Engineer: The target is a plasmid stabilization system protein from Pseudomonadota.

Target sequence: MLSYEITALAEEDLRAIARYTVDTWGIEQAKHYEALLLKRFQEIAQGNITPKVFLKNRSDLLFTHCEHHFIFYWQPKDRKKPIILAVLHERMDLMQRVKNRLVT

Starting binder: MSAREKLMKIIKKKMKILEKKISKTLDQIGEAERAREKAEKGAEKRIKELETAVRTYLTAAYGLVLLAQ

Folding the sequences together gives this model.
């Protein structure tokens, strides 16, 4: 019984995270990290979290921090289950490189 | 105008475009889901395409948020 929905692309995000964490921390720590993400998905579905609105005029597009990632999800009022749209790293490499380039 | 001020102006313009696209795409997902409840072929494919689009716009918008910090 799944209390949330997840898009195919968000599942790909999870697979990429799993590969990275296995390569970086080893299998046991990667399994633990995945369990933390999945637990946060359940907390989102249960309403046991204080969400943040990503866009000021779209209160149904929400995100929350989990470890080193942000989980983005959609929960319109007429939807029973949230849908996980993306799991994005808190520090995108592109962002850091652009900041370093903009020295004034 | 400084280089940072020019960059922030560009970011704000791009962010407004993405916000509109995200909002439109989310609304279209809702419409397609209701169509799926009434009919089946085409609606599921459209939902998958719209989910791909919103993730693309969301990723870009999130990158702009990080860049602005």
């Amino acid at each position: 019984m799944l209390s949330y929905e997840i898009t195919a692309l968000a599942e790909e995000d999870l697979r990429a995270i799993a590969r990275y964490t296995v390569d970086t921390w080893g299998i046991e720590q990667a399994k633990h990290y995945e369990a933390l993400l999945l637990k946060r998905f359940q907390e989102i579905a249960q309403g046991n979290i204080t969400p943040k609105v990503f866009l000021k005029n779209r209160s149904d597009l929400l995100f929350t921090h989990c470890e080193h990632h942000f989980i983005f999800y959609w929960q319109p009022k007429d939807r029973k289950k949230p849908i996980i749209l993306a799991v994005l790293h808190e520090r995108m490499d592109l962002m850091q490189r652009v900041k370093n380039r903009l020295v004034t | 105008m400084s280089a940072r001020e020019k960059l922030m102006k560009i970011i704000k313009k791009k962010m407004k475009i993405l916000e509109k696209k995200i909002s439109k795409t989310l609304d279209q997902i809702g419409e397609a889901e209701r169509a799926r409840e009434k009919a089946e072929k085409g609606a599921e494919k459209r939902i998958k395409e719209l989910e791909t689009a919103v993730r693309t716009y969301l990723t870009a918008a999130y990158g702009l948020v990080l860049l602005a910090q």

Analyst: All structures and binding outcomes here are computed predictions, not measurements.

Engineer: Binder residues E19 and V65 rest against target L55 and F54, respectively. Which direction does affinity move with E19L+V65W?

Analyst: Sharply downward, in the prediction. No reliable bound arrangement emerges. Tryptophan may be too bulky beside target F54, though either edit could be responsible. The starting binder remains the working design.

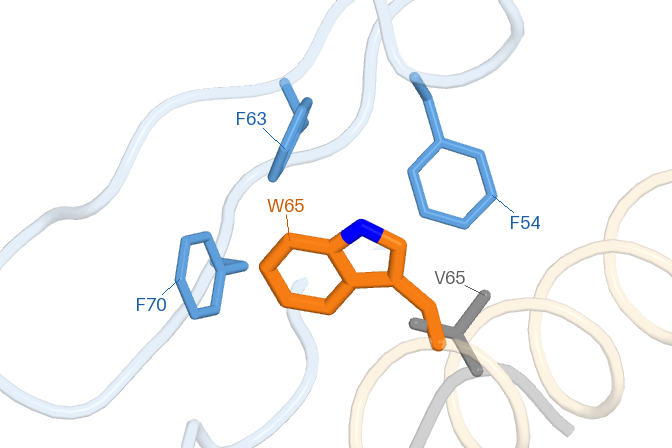
V65W is shown near target F54, F63 and F70, with the old side chain gray, the new one orange and target residues blue. Dashes in these pictures mark polar contacts in a single prediction; the text goes by what most predictions agree on, which may be fewer bonds.

Engineer: Binder E33 forms a salt bridge with target R79 but lies near the like-charged target E5, while binder L67 has no steady contact. Is E33D+L67V a stronger binder?

Analyst: No, it is predicted to be much weaker, and its placement is uncertain. The shorter aspartate might reach target R79 poorly while keeping the unfavorable charge, and valine suits a helix less than leucine does.

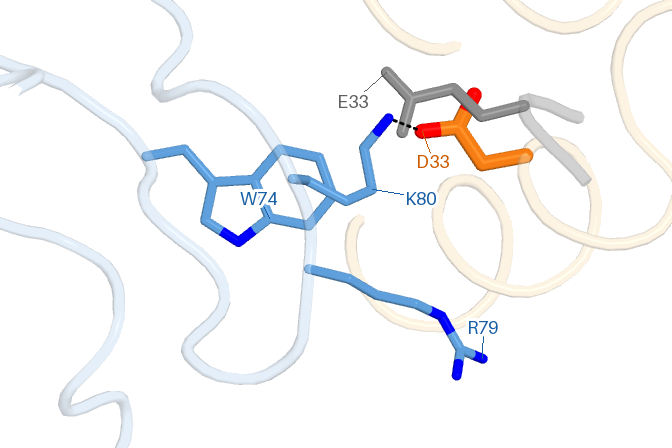
E33D is shown with target W74, R79 and K80.

Engineer: Binder E51 touches target T7, and binder R55 lies against target L9 while pairing with target D13. Explain briefly how E51Q+R55V changes binding.

Analyst: It boosts predicted binding, and this becomes the working design. Binder Q51 still touches target T7, while V55 gives up the salt bridge and meets target L9 and L85. A compact nonpolar side chain plausibly suits those leucines, though the two edits share the credit.

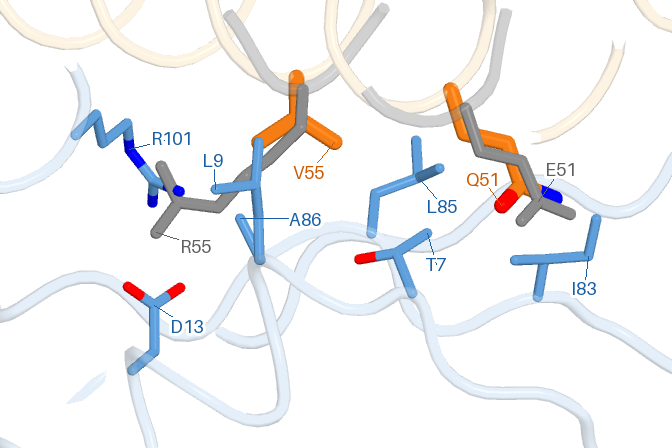
E51Q+R55V is shown with target T7, L9, D13 and L85.

Engineer: Binder L26 sits against target R58 and W74, and binder G63 grazes target M92 and L94. Which way does affinity go with L26Q+G63S?

Analyst: Predicted affinity falls steeply, with no dependable pose. A polar amide may be a poor substitute for leucine against target W74, although the serine could also contribute.

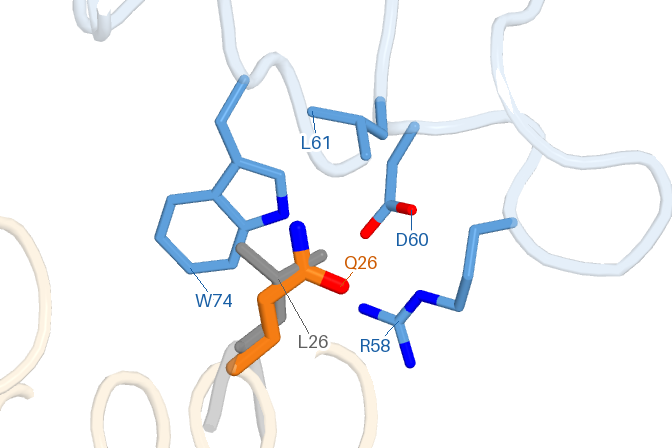
L26Q, overlaid on the earlier design's pose, is shown with target R58, L61 and W74.

Engineer: Binder S23 touches and hydrogen-bonds to target R58, and binder E33 pairs with target R79. Does S23Q+E33Y bind more strongly?

Analyst: Yes, far more strongly in the prediction, so both edits join the working design. Binder Q23 touches target R58 without the hydrogen bond. Binder Y33 hydrogen-bonds to target E5 and lies against target W74, R79 and I83, while binder R36 gains a salt bridge to that same E5. Tyrosine probably suits this mixed patch by covering nonpolar surface and offering a hydroxyl in place of a negative charge.

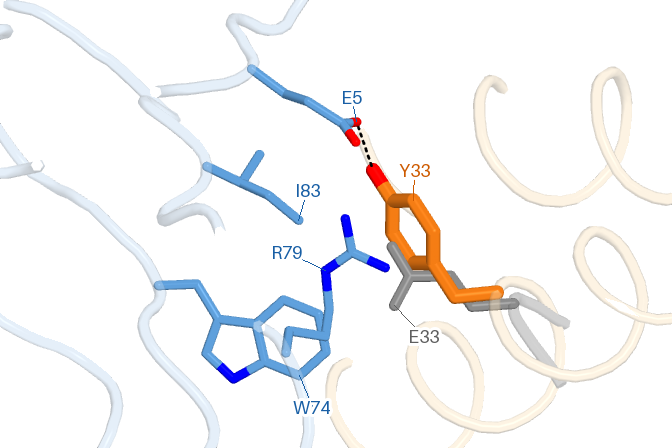
E33Y is shown with target E5, W74, R79 and I83.

Engineer: Binder T52, T56 and V65 touch target L9, R101 and F54, respectively. Binder Y62 nestles among target F70, F72, L88 and M92 and hydrogen-bonds to the backbone of target H89 and E90. What does T52I+T56A+Y62F+V65I do to binding?

Analyst: It leaves predicted binding about as is, and the working design stays. Both isoleucines keep the old contacts, A56 loses its partner, and F62 retains the packing without the hydrogen bonds. The ring may therefore matter more than the hydroxyl, unless the other edits compensate.

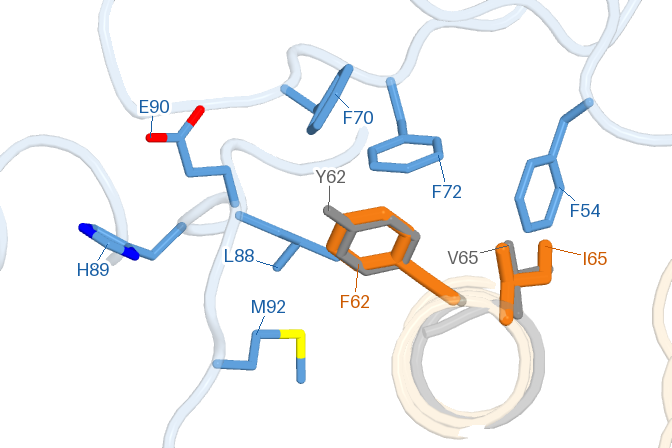
Y62F+V65I is shown with target F54, F70, F72, L88, H89 and E90.

Engineer: Binder Q23 touches target R58, while binder K9, I17 and K38 have no steady partners. Where does affinity move with K9P+I17V+Q23S+K38A?

Analyst: Essentially nowhere, as modelled, so these edits are not kept. Binder S23 regains its hydrogen bond to target R58, and the other three stay off the interface. Undoing S23Q at no apparent cost suggests that E33Y supplies the earlier gain.

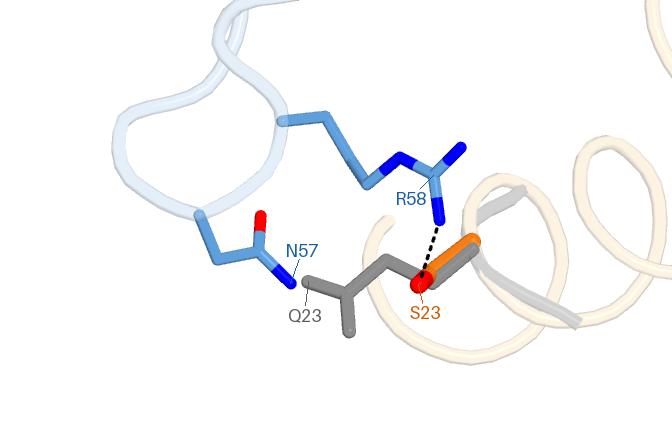
Q23S is shown with target N57 and R58.

Engineer: Binder R34 forms a salt bridge with target D78, and binder R36 forms one with target E5 while lying near the positive target R79. Is R34K+R36Q a stronger binder?

Analyst: No, it is expected to be far weaker. Binder K34 only brushes target D78, and Q36 has no lasting contact. Lysine may lack the reach to replace arginine at position 34, but the two effects cannot be separated.

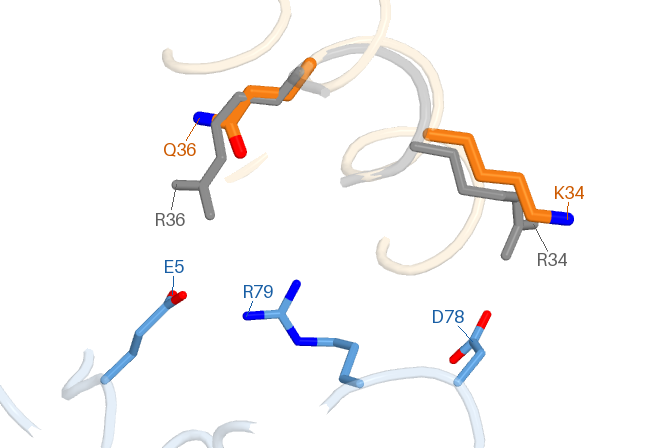
R34K+R36Q is shown with target E5, D78 and R79.

Engineer: With binder R36 paired to target E5, and binder V55 against target L9 and L85, how does R36N+V55M change binding?

Analyst: It severely erodes predicted binding. Binder N36 has no steady partner, and M55 keeps target L9 but trades L85 for A86. The longer methionine may fit less snugly than valine, though the edit at 36 could also matter.

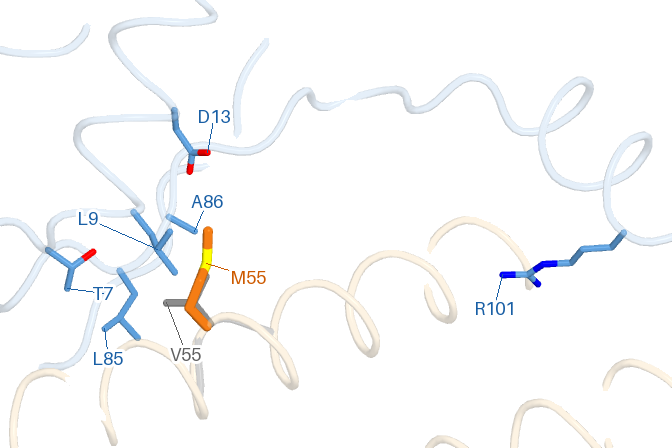
V55M is shown with target L9, L85 and A86.

Engineer: Binder I29 touches target W74, binder R34 and R36 pair with target D78 and E5, and binder K38 has no steady contact. Which direction does affinity take with I29M+R34K+R36K+K38E?

Analyst: Far downward, by prediction, with no trustworthy pose to inspect. R34K appears in another large loss, which hints that the bridge to target D78 matters without isolating it.

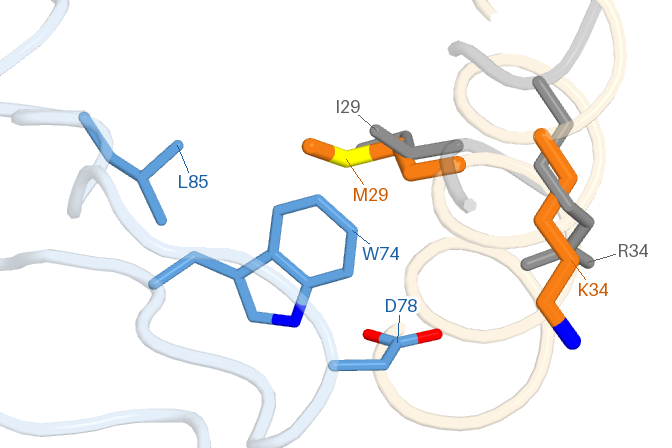
I29M+R34K is shown with target W74, D78 and L85.

Engineer: Binder Q23 and R34 meet target R58 and D78. Binder Y33 covers the patch around target W74, and binder Y62 the one around target F72. Does Q23M+Y33I+R34L+Y62R bind more tightly?

Analyst: No, computed binding is much weaker, and the complex is poorly defined. Removing two aromatic rings and a salt bridge, while putting a charge among nonpolar residues, offers several possible causes.

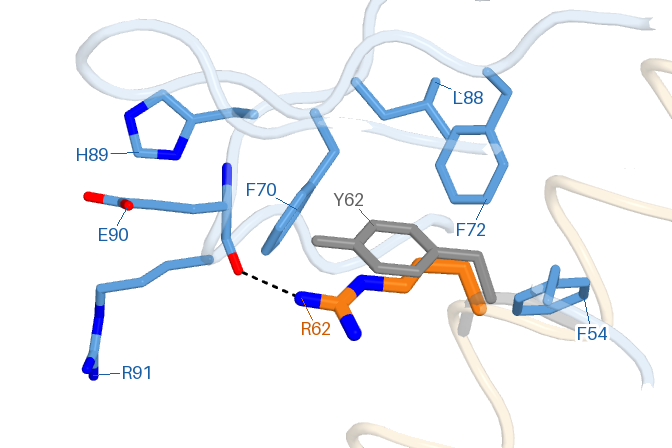
Y62R is shown with target F54, F70, F72 and L88.

Engineer: Besides those tyrosine contacts, binder L26 touches target R58, L61 and W74, and binder L58 touches target F54, F72 and L85. What does L26V+Y33F+L58M+Y62I do?

Analyst: It greatly weakens modelled binding, and the binder shifts. V26 loses target L61, F33 loses target E5 and R79, and M58 trades target L85 for L61. I62 gains target F54 but loses F70, L88 and the backbone hydrogen bonds. Nearby contacts rearrange too, including a new salt bridge from binder E37 to target R79. Keeping side chains nonpolar is apparently insufficient when their shapes change.

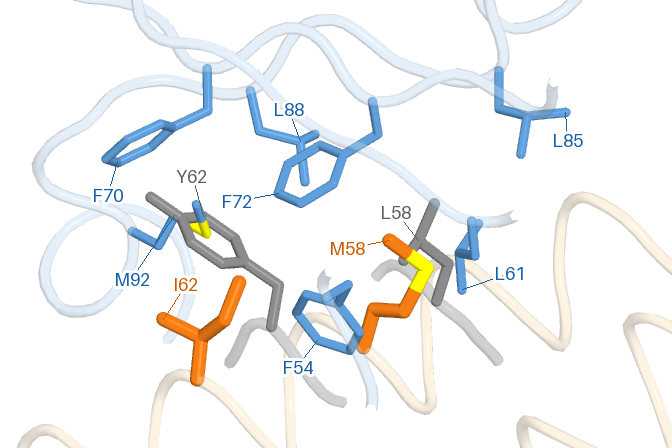
L58M+Y62I is shown with target F54, L61, F70, F72 and L85.

Engineer: Binder K14 has no steady contact, while binder Y62 lies among target F70, F72, L88 and M92. Which way does affinity move with K14W+Y62I?

Analyst: Downward, in the prediction. W14 stays off the target, and I62 touches target F54, F72 and M92, again losing F70, L88 and the hydrogen bonds. Binder L58 also loses target L85. Since the variant containing F62 holds level, the missing ring is the likely cause.

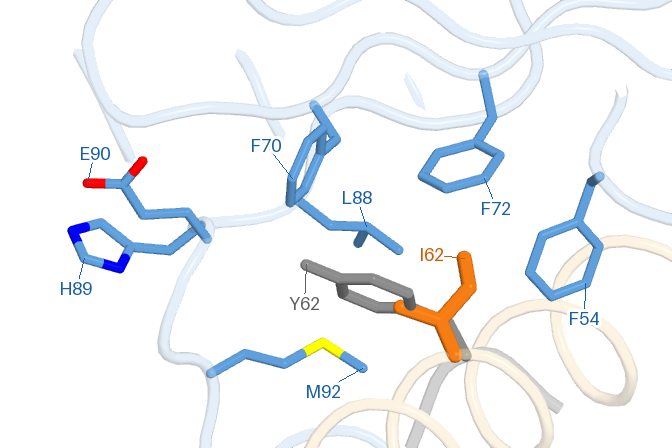
Y62I is shown with target F54, F70, F72, L88 and M92.

Engineer: Binder E19 and Q51 touch target L55 and T7, and binder L26 and I29 both lean on target W74. Is E19N+L26M+I29R+Q51D a stronger binder?

Analyst: No, it is predicted to be far weaker and cannot be placed with confidence. Arginine may disturb the nonpolar packing around target W74, and asparagine and aspartate both tend to destabilize helices.

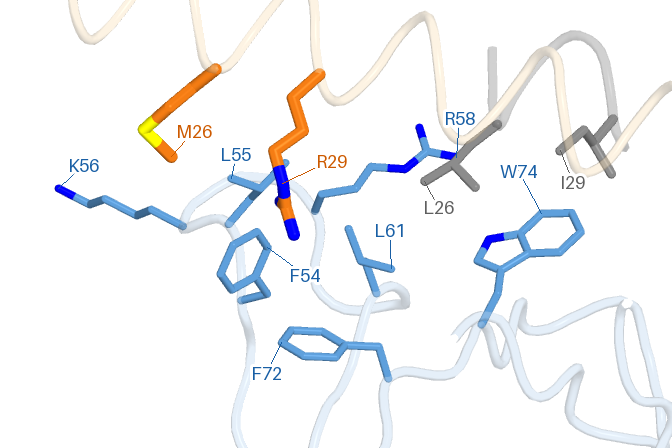
L26M+I29R, overlaid on the earlier design's pose, is shown with target R58, L61 and W74.

Engineer: Binder I22 touches target L55, binder V54 skims target L85, and binder L66 meets target R91 and M92. Binder L18 has no steady target contact. How does L18G+I22A+V54E+L66I affect binding?

Analyst: It cuts predicted binding drastically, leaving no credible pose. Glycine and alanine remove nonpolar bulk and glutamate adds a charge, so the binder's own fold may suffer along with the interface.

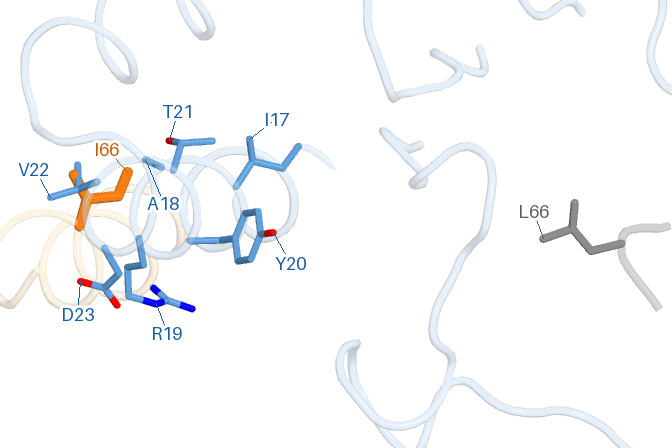
L66I, overlaid on the earlier design's pose, is shown with target residues I17 through D23.

Engineer: Binder Q23, I29 and T56 touch target R58, W74 and R101, respectively, and binder R36 pairs with target E5 near target R79. Where does affinity go with Q23S+I29M+R36K+T56I?

Analyst: Upward, as predicted, and all four edits enter the working design. S23 hydrogen-bonds to target R58, M29 keeps target W74, and K36 and I56 have no steady partners. These contacts do not clearly explain the gain. They do show that the bridge from position 36 is dispensable here, which adds to the suspicion of R34K and V55M in the earlier losses.

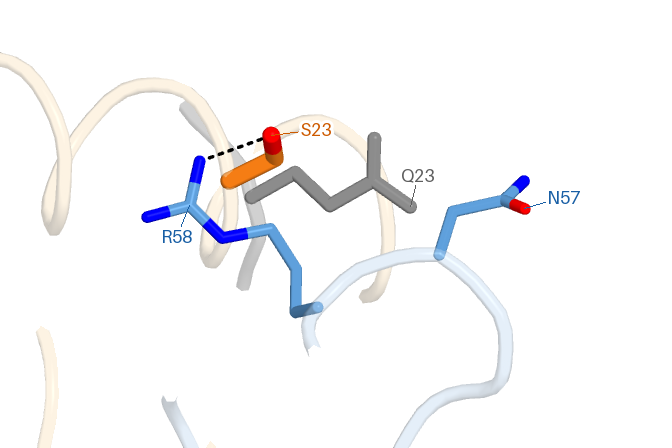
Q23S is shown beside target N57 and R58.

Engineer: Binder Y33 engages target E5, W74, R79 and I83, and binder L58 meets target F54, F72 and L85. Binder E37 grazes target R79, while binder L67 has no steady contact. Does Y33Q+E37A+L58Y+L67F bind more strongly?

Analyst: No, far more weakly by prediction, and its position is unresolved. Glutamine probably cannot replace the ring at 33, and tyrosine may crowd the space that leucine fills at 58.

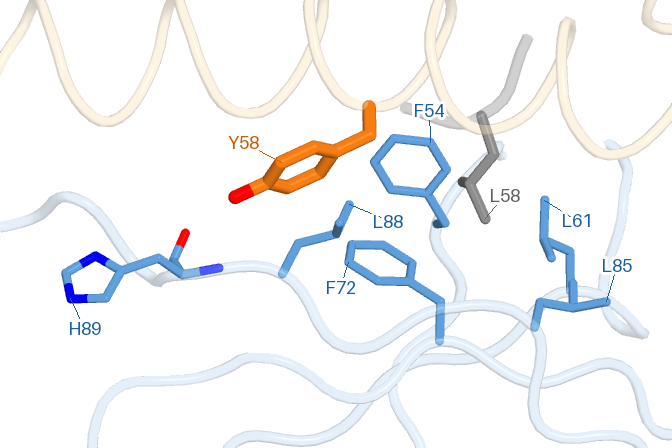
L58Y, overlaid on the earlier design's pose, is shown with target F54, F72 and L85.

Engineer: Binder V55 rests on target L9 and L85, next to binder L58 on target F54, F72 and L85. Explain briefly how V55F+L58D changes binding.

Analyst: It erodes expected binding heavily, and no convincing complex appears. Burying aspartate among nonpolar side chains is probably costly, and phenylalanine may be too large at 55. The working design stands.

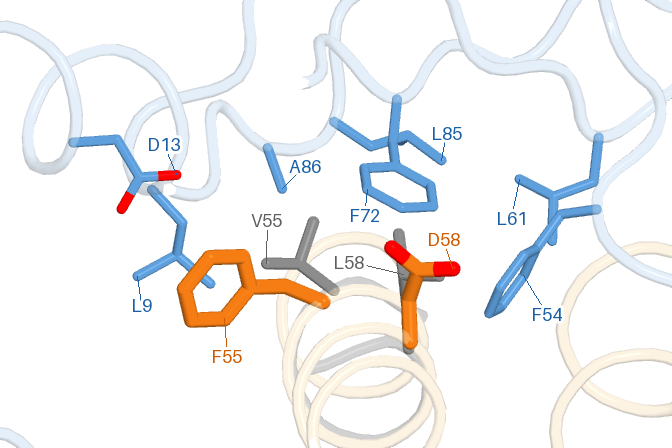
V55F+L58D is shown with target L9, F54, F72 and L85.

Engineer: Which design ranks highest overall?

Analyst: The one carrying I29M+E33Y+R36K+E51Q+R55V+T56I, which is predicted to bind far better than the start and has a confidently modelled interface.

Its sequence is: MSAREKLMKIIKKKMKILEKKISKTLDQMGEAYRAKEKAEKGAEKRIKELQTAVVIYLTAAYGLVLLAQ

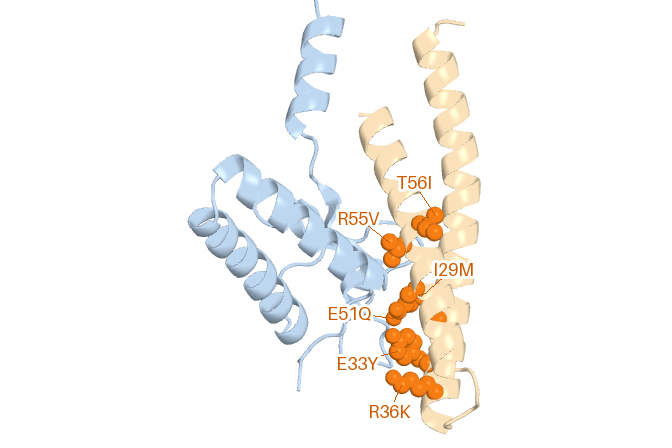
The final complex is shown with the target pale blue, the binder pale orange and side chains that differ from the start as orange spheres.

Engineer: What does this target want from a binder?

Analyst: The predictions favor two helices with closely fitted nonpolar side chains and polar partners alongside, though grouped edits leave individual contributions uncertain.

On the first helix, they favor binder L26 and M29 against target W74, with Y33 covering the same patch and hydrogen-bonding to target E5. Binder E19 and I22 cover target L55. Binder S23 and the acidic D27 engage target R58, and the long, basic R34 reaches target D78.

On the second helix, they favor binder Q51 beside target T7, a compact V55 against target L9 and L85, and L58 among target F54, F72 and L85. Binder A61 and V65 add small nonpolar contacts with target F54. Binder position 62 appears to need an aromatic ring against target F70, F72 and L88, with the hydroxyl optional.

The predictions disfavor variants that put polar or charged groups at binder positions 26 or 58, remove the rings at 33 or 62, replace R34, or add much bulk at 55, 58 or 65.